# Recognition of a Nitrosopumilus output domain-containing protein by an antibody Fv

The target is a Nitrosopumilus output domain-containing protein from Nitrososphaerota, or possibly one domain of it: MNLIQLQSSQSVSSNDSRAALVLSIEIVLMRKGGPQYHQVLARLERDYECKIFDCYEHPEFLKSVLQEVYPNDYQRIIDDLIVELDEMATQKEIAEFLNLLR

The starting antibody Fv: VH: DVKLQESGGGLVQPGGSLKLSCAASGFIFSVYGMSWVRQTPEKRLEWVAYIGGYDGTTYYPDTVKGRFTISRDNAKNTLYLQMNSLKEDTAMYYCARSMGGLKSPSEMDVWGAGTTVTVSS VL: DIQMTQSPSSLSASLGGKVTITCKASQDISRNLAWYQHKPGKGPRLLIHYRKALQPGIPSRFSGSGSGRDYSFSISNLEPEDIATYYCLQYGNPYTFGGGTKLEIK

Backbone model:
Amino acid sequence: MNLIQLQSSQSVSSNDSRAALVLSIEIVLMRKGGPQYHQVLARLERDYECKIFDCYEHPEFLKSVLQEVYPNDYQRIIDDLIVELDEMATQKEIAEFLNLLR
Amino acid sequence: DVKLQESGGGLVQPGGSLKLSCAASGFIFSVYGMSWVRQTPEKRLEWVAYIGGYDGTTYYPDTVKGRFTISRDNAKNTLYLQMNSLKEDTAMYYCARSMGGLKSPSEMDVWGAGTTVTVSS
Amino acid sequence: DIQMTQSPSSLSASLGGKVTITCKASQDISRNLAWYQHKPGKGPRLLIHYRKALQPGIPSRFSGSGSGRDYSFSISNLEPEDIATYYCLQYGNPYTFGGGTKLEIK
């Protein structure tokens, strides 16, 4: 189910792209399970002193932690993230971010 | 032009009810977490409600739990606070935008100018 | 509930000077600490989040530091527009503001 709605004439700021991405990441990870979601948060804090929000500037941090916590599901997480982002997945900044996660 | 504008404040008797609104513009409302924060006459800031992006998780402090209800209408870009059983709730009420987090509220980066609620007999 | 103790409650300083405000949490808040500036007639303005990260457009004369339970906020090279009340905020559990510090400039 798409949780992000765009009005057809609304411009998308860089901050909106960041917020949409963070929300979509958290939705996808929570669907996988609460314990693993919290494990992602703890490892980002432990290894990089950051939150998911900060990974917008550092996609490599998120990639490293997700591959560690979800070694067998990493690609499925990226695919689900693209679905959750819907129309926003093609916004330039988001598309570049997703490309770096691959 | 990111903007939050509160409305609906006023004078209300103890035990009464009031519903606040916050109109949002200049950003994609549905993807942000939103909060209500109040400033008391003693100039203390107190958080009173949070709702996550979309129609996400809600949180309340014990001081208002059961009396206040936060809600959002993403189609209208509007945040609401229903306040019931009013008592020591006199304050300036601010609407604030959070930088995401479905379950973990984050820092509030954009605020309105506030609307005043006065509870007096 | 997490308690936030902010000190001092008020202070006066000279233009061009430096001031430091502290917040102490009742438990470890893992750097989830923000600093706000509040002027009458306006909503609070976010200056710093995650203990030390400056918001875009905030001058580098504002700074933050700390970890665990103990956090500090400083303004150097004080300017007249810095007259305001400053608040810390712990977030994540879920929110608690400090009591505020009223800054006056002589």

Numbering is sequential along each chain, not by an antibody scheme. Antibody residues are labelled heavy or light, and all others belong to the target. Every structure and binding effect here is computed, not measured.

The site is largely helical. In the starting model, heavy I28, heavy V31 and heavy Y32 of CDR-H1 gather around target N15, D16, A19 and A20. CDR-H3 reaches L23, E26, I27, M30 and F53, while the light chain faces a charged patch comprising E45, E49 and K51. Each candidate is made from, and compared with, the best design so far, called the parent.

## Heavy M99S

Heavy M99S is predicted to bind worse than the starting design, which remains the parent. The methionine, in CDR-H3, rests against target N15 and F53. Serine offers much less nonpolar surface, which may matter in this background, but the candidate has no reliable pose from which to confirm a cause.

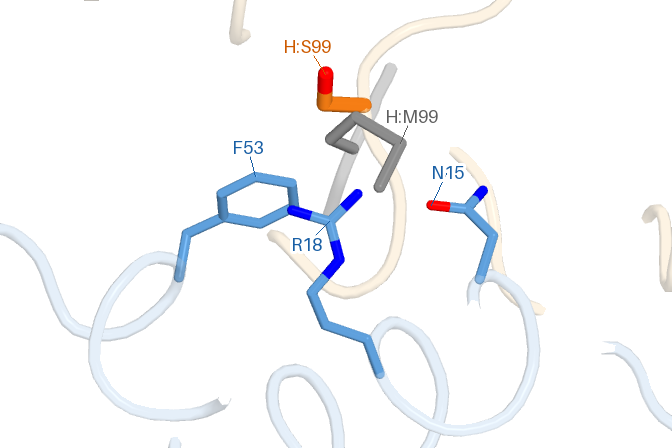
Heavy M99S near N15, R18 and F53, with the old side chain gray, the new one orange and target residues blue. The close-ups each come from a single predicted structure, whose polar contacts are dashed; a bond that most other predictions lack is treated as absent in the text.

## Heavy L102R/light Y91T

With heavy L102R/light Y91T, predicted binding is about the same, and the parent is kept. The pose, however, changes. The CDR-H3 leucine lies against L23 and I27 and hydrogen-bonds to E26 through its backbone; arginine instead meets E57, P59 and F97 and bonds to the backbones of Y56 and E93. In CDR-L3, threonine loses a marginal contact with K51. Similar outcomes can thus conceal different binding modes.

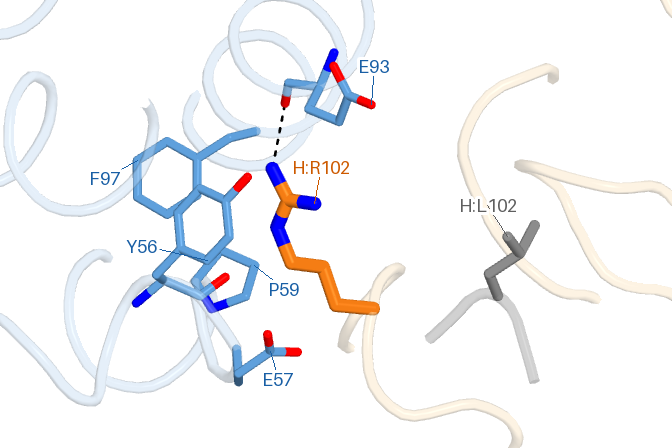
Heavy L102R among target Y56, E57, P59, E93 and F97, with the old binder laid onto the new pose.

## Heavy K103Y/S106T

The modelled interface improves with heavy K103Y/S106T, and this CDR-H3 pair enters the parent. Lysine contacts M30; tyrosine keeps that contact, adds packing against E26 and makes a backbone hydrogen bond to it. Neither residue at heavy 106 touches the target consistently. A broad ring seating the loop on the helix is a plausible explanation, though the two substitutions are not separated.

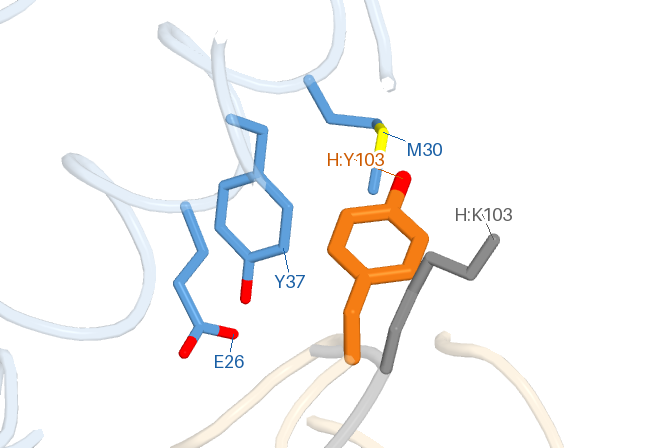
Heavy K103Y beside target E26, M30 and Y37.

## Heavy Y32Q/light Y50M

Heavy Y32Q/light Y50M is inferior by the score and is discarded. Glutamine still hydrogen-bonds to N15 and D16, but lacks the tyrosine's bonds to their backbones and its packing against them and A19. In CDR-L2, methionine gives up hydrogen bonds to E45 and the E49 backbone, merely grazing E49 and D54. Bonds from heavy S104 to Y37 and light N32 to K51 also disappear. Either substitution could be responsible.

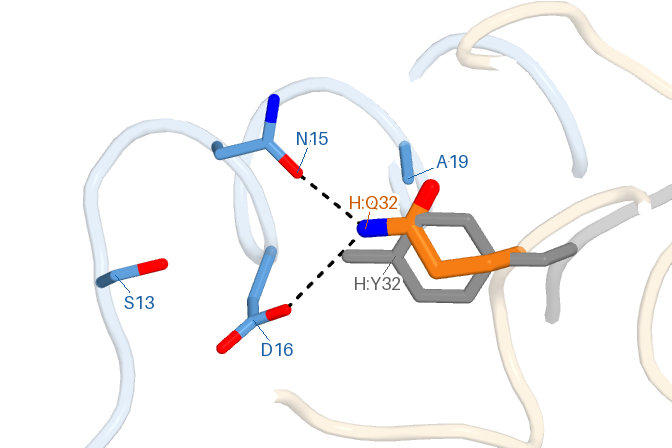
Heavy Y32Q with target S13, N15, D16 and A19.

## Heavy V31F/G100W

Heavy V31F/G100W is predicted to bind about as well as the parent and is not retained. Phenylalanine keeps valine's contacts with A19 and A20, exchanging L23 for I4 and D16. Tryptophan reaches V22 and F53 from a CDR-H3 position where glycine only skims A19. Heavy Y32 gains a hydrogen bond to N15, while heavy S104 loses one to Y37. The added bulk fits without net benefit.

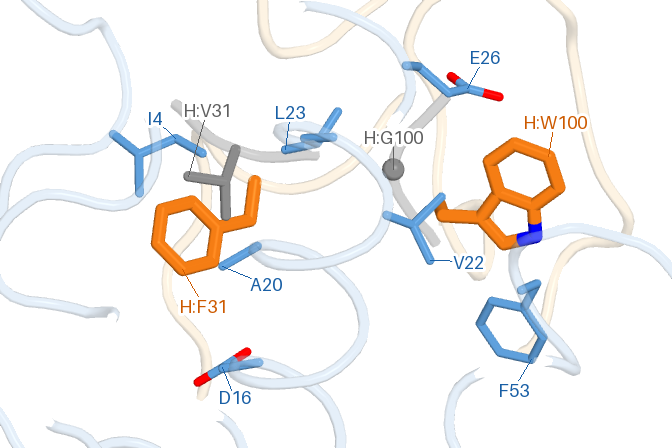
Heavy V31F/G100W amid target I4, D16, A20, V22, L23 and F53.

## Heavy I28T/D109E

Predicted binding is weaker for heavy I28T/D109E, so the parent stands. Threonine preserves isoleucine's packing and backbone bond with D16, adds another hydrogen bond to it, and trades M88 for L6. At the base of CDR-H3, glutamate loses aspartate's faint contact with N15, while heavy M99 gains A19. These contacts do not readily explain the decline.

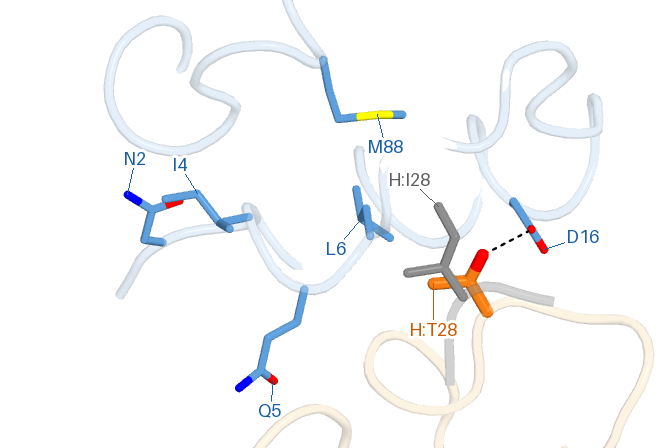
Heavy I28T near target L6, D16 and M88.

## Heavy V31I/D55S

Heavy V31I/D55S is level with the parent by the score and is set aside. Isoleucine covers A19, A20 and L23 as valine does, and also reaches D16. Heavy 55, in CDR-H2, has no stable contact in either form. Valine appears to be large enough already for this nonpolar patch.

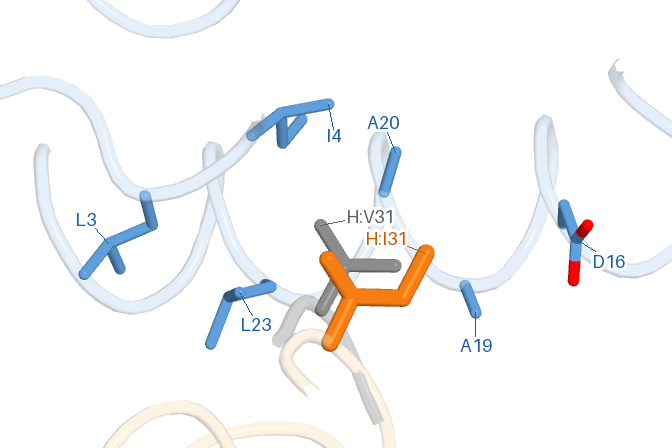
Heavy V31I against target D16, A19, A20 and L23.

## Heavy R97W/G101L

The modelled interface deteriorates sharply with heavy R97W/G101L, and the pair is dropped. Both CDR-H3 positions make only glancing contacts in the parent, arginine with N15 and glycine with V22 and E26. The candidate cannot be placed with confidence. Bulky replacements may crowd the helix or distort the loop, so sparse contact need not mean free space.

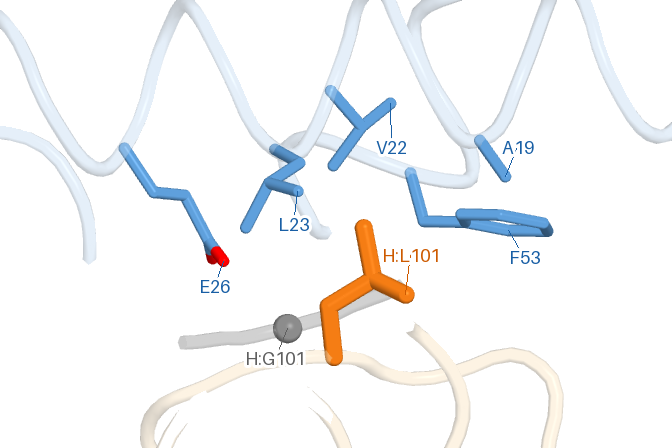
Heavy G101L with target A19, V22, L23, E26 and F53.

## Light S30D/Y50P

Light S30D/Y50P leaves predicted binding essentially unchanged, and the parent stays. Proline loses all the tyrosine's contacts with E45, E49, C50 and K51, and the CDR-L1 aspartate puts a like charge near E45. Other changes may compensate: light R51 moves its salt bridge from E49 to E45 and bonds to the E49 backbone, and heavy M99 gains A19. The tyrosine seems dispensable here.

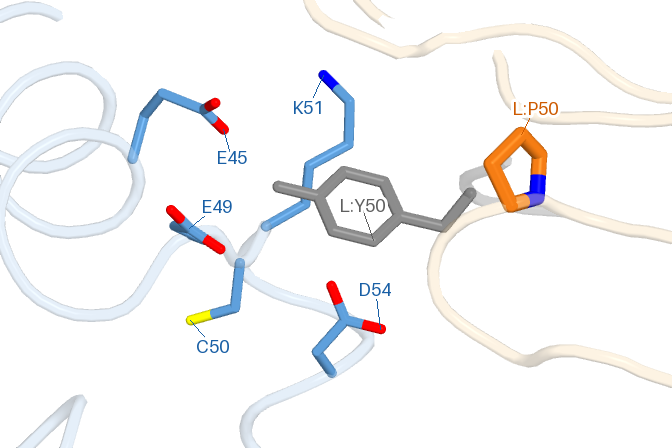
Light Y50P facing target E45, E49, C50, K51 and D54.

## Heavy I28V/light S30N

The modelled interface holds steady with heavy I28V/light S30N, and neither is carried forward. Valine keeps the packing and backbone bond with D16, touching Q10 in place of M88. Asparagine, like serine, only brushes E45, against which light Y50 now packs. A smaller branched hydrocarbon apparently serves at heavy 28.

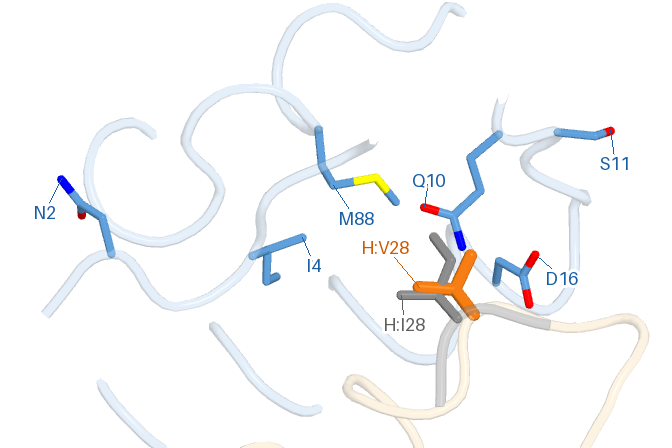
Heavy I28V near target Q10, D16 and M88.

## Heavy F27K/Y54M

Heavy F27K/Y54M is predicted to bind far worse and is rejected. In the parent, the CDR-H1 phenylalanine has only a tenuous contact with D16, while the CDR-H2 tyrosine lies on L23 and I27. No dependable pose emerges for the candidate. The phenylalanine may support its loop in a way lysine cannot, but the two effects are unresolved.

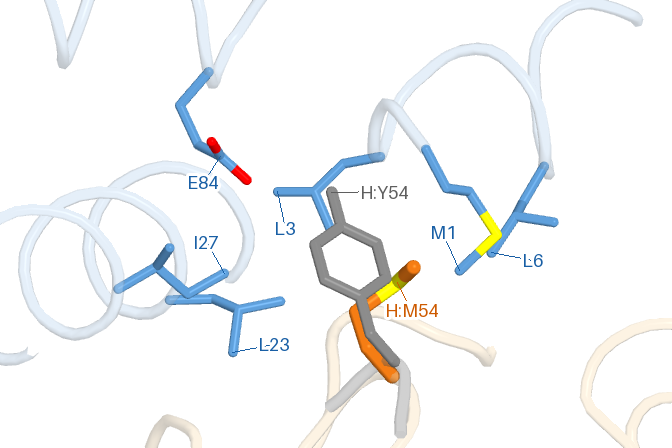
Heavy Y54M beside target M1, L3, L23 and I27.

## Heavy Y32N/Y103R

Predicted binding is much weaker with heavy Y32N/Y103R, leaving the parent in place. Heavy Y32 packs and hydrogen-bonds around N15 and D16, and heavy Y103 covers E26 and M30. With both rings gone, the model finds no convincing pose, perhaps because two separate anchors are disturbed together.

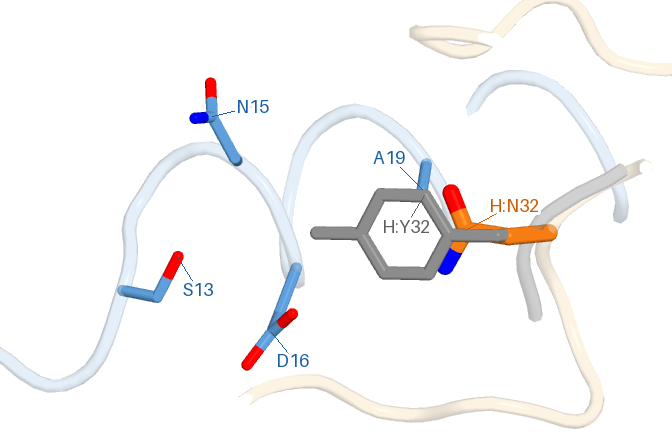
Heavy Y32N near target N15, D16 and A19, with the candidate laid onto the parent's pose.

## Light Y50K

Light Y50K is superior by the score and becomes the parent. Lysine keeps the hydrogen bond to the E49 backbone and exchanges the tyrosine's other contacts for packing and a salt bridge with D54. New hydrogen bonds join the heavy P105 backbone to K51 and light S30 to E45.

There are costs: salt bridges from light R31 to E45 and light R51 to E49 vanish, light N32 loses its bond to K51, and light D28 approaches the like-charged E49. The gain belongs to this single substitution, probably through its pairing with D54.

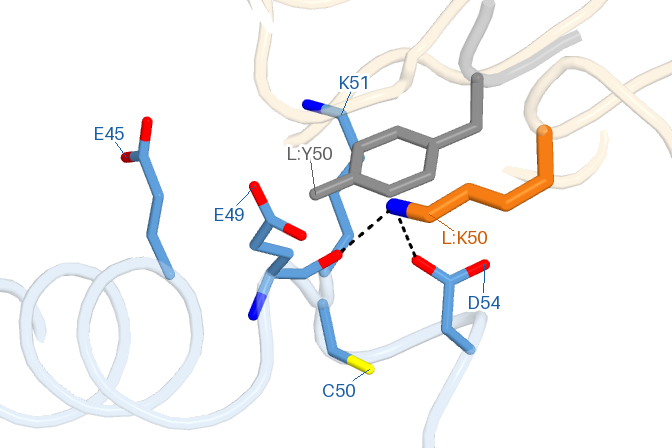
Light Y50K facing target E45, E49, K51 and D54.

## Heavy S30D/Y103F

With heavy S30D/Y103F the modelled interface deteriorates, and the parent is retained. Phenylalanine keeps M30, Y37 and the backbone bond to E26, but no longer packs against E26, and heavy S104 loses its bond to Y37. Heavy 30, in CDR-H1, stays peripheral, and light D28 is no longer close to E49. The tyrosine hydroxyl may help position CDR-H3, although the new aspartate could also contribute to the loss.

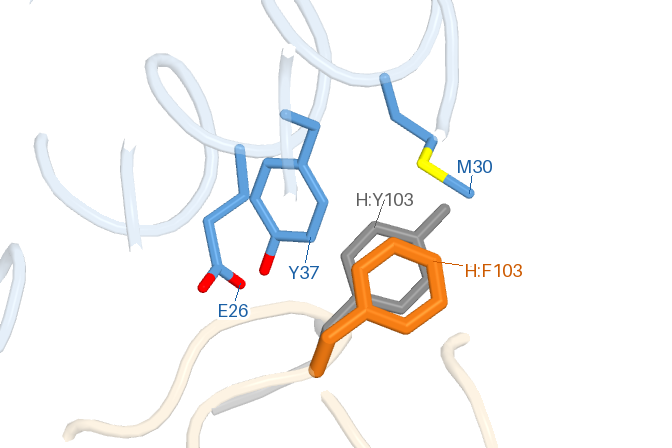
Heavy Y103F with target E26, M30 and Y37.

## Heavy Y32L/light R31E

Heavy Y32L/light R31E is greatly inferior by the score and is not kept. Its pose is uncertain, so the causes must be inferred. Leucine's side chain cannot reproduce the tyrosine's hydrogen bonds at N15 and D16, and glutamate would be expected to repel E49, with which the CDR-L1 arginine forms a salt bridge.

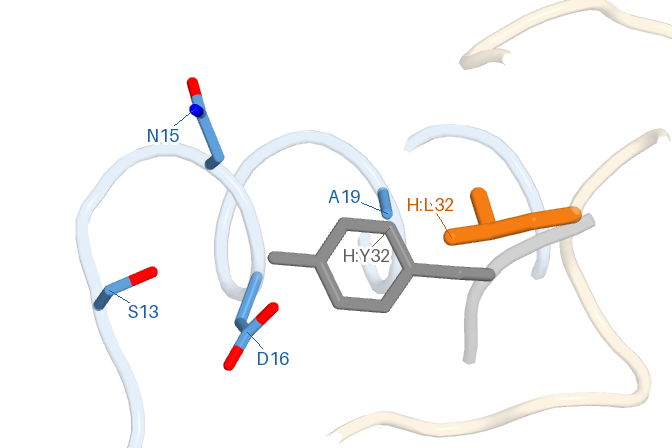
Heavy Y32L beside target S13, N15, D16 and A19.

## Heavy Y54L

Heavy Y54L is predicted to bind much like the parent, which is kept. The tyrosine contacts M1 in this parent, whereas leucine lies against L3 and L23. One nonpolar contact seems to stand in for another, suggesting that an aromatic ring is unnecessary here.

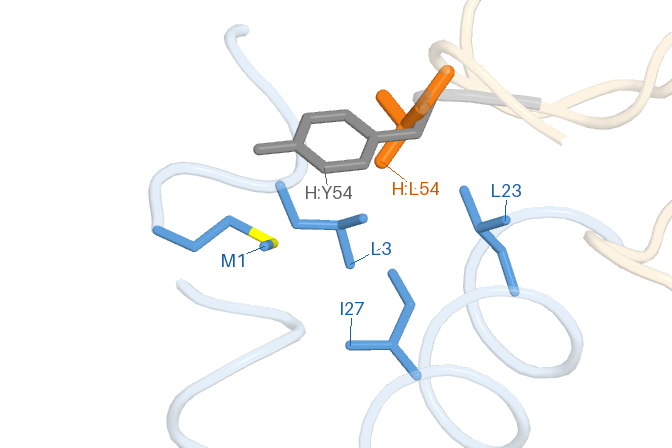
Heavy Y54L among target M1, L3, L23 and I27.

## Heavy M99S/light P94L

Predicted binding is much stronger with heavy M99S/light P94L, which becomes the parent. Serine keeps F53 and releases N15, while light 94, in CDR-L3, has no lasting target contact before or after. Heavy S104 gains a hydrogen bond to K51 and loses one each to E26 and Y37. Light N32 now packs against K51, and heavy Y32 ceases to pack against N15.

Heavy M99S alone is unfavorable in the starting design, so its effect appears to depend on light P94L or the substitutions already adopted, or else to be outweighed by that of the leucine. The loops may settle differently, but the contacts do not account for so large a gain.

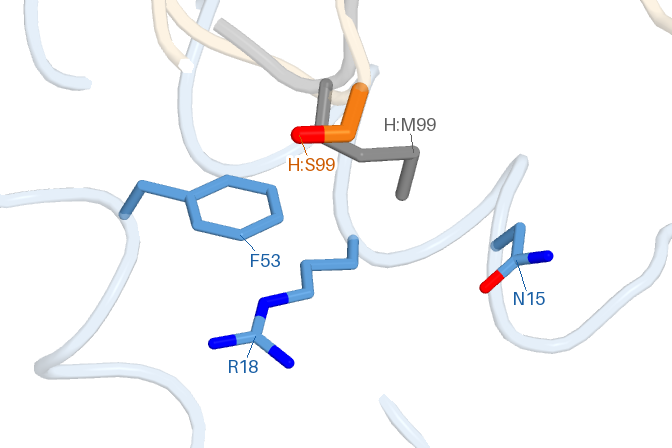
Heavy M99S with target N15, R18 and F53.

## Heavy S99M/Y103K

Heavy S99M/Y103K, which restores two starting residues, is predicted to bind worse and is discarded. Methionine regains N15, while lysine keeps M30 and Y37 but loses both packing and the backbone bond at E26. Elsewhere, heavy Y32 again packs against N15, heavy I28 loses L6, and light Y91 replaces light N32 against K51. The result is consistent with a useful tyrosine at heavy 103, without isolating it.

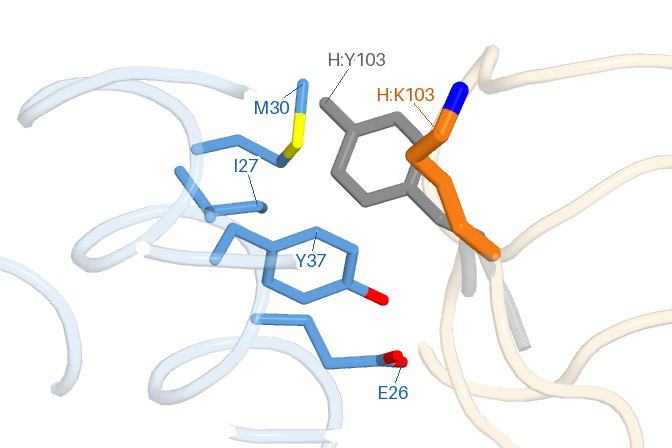
Heavy Y103K near target E26, I27, M30 and Y37.

## The resulting design and what the target favors

The best design carries heavy M99S/K103Y/S106T and light Y50K/P94L. It is predicted to bind far better than the start, and its interface is modelled with confidence.

Its sequence: VH: DVKLQESGGGLVQPGGSLKLSCAASGFIFSVYGMSWVRQTPEKRLEWVAYIGGYDGTTYYPDTVKGRFTISRDNAKNTLYLQMNSLKEDTAMYYCARSSGGLYSPTEMDVWGAGTTVTVSS VL: DIQMTQSPSSLSASLGGKVTITCKASQDISRNLAWYQHKPGKGPRLLIHKRKALQPGIPSRFSGSGSGRDYSFSISNLEPEDIATYYCLQYGNLYTFGGGTKLEIK

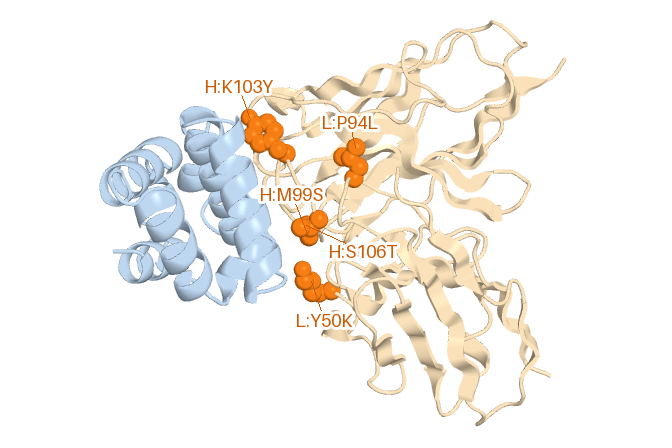
The whole final complex, with the target pale blue, the binder pale orange and side chains that differ from the start as orange spheres.

The predictions favor a binder that engages three regions. Around target N15 to L23, they favor tyrosine at heavy 32, combining ring packing with hydrogen bonds. Every candidate replacing it fares worse, though each carries a second substitution. Beside it, nonpolar residues suit heavy 28 (isoleucine or valine) and heavy 31, where extra size shows no advantage.

Around E26, M30 and F53, the favored CDR-H3 has leucine at heavy 102 and tyrosine at heavy 103, their side chains packing against the target while their backbones bond to E26. Heavy S99 and heavy T106 contact F53, but the serine is supported only in the final combination, which includes light L94.

At the acidic patch, the models favor positive partners: lysine at light 50 for D54 and arginine at light 31 for E49.

The predictions argue against reversing that arginine's charge, making heavy 27 charged or heavy 28 polar, and putting bulky hydrophobic residues at heavy 97 and 101, although each of these cautions rests on a paired substitution.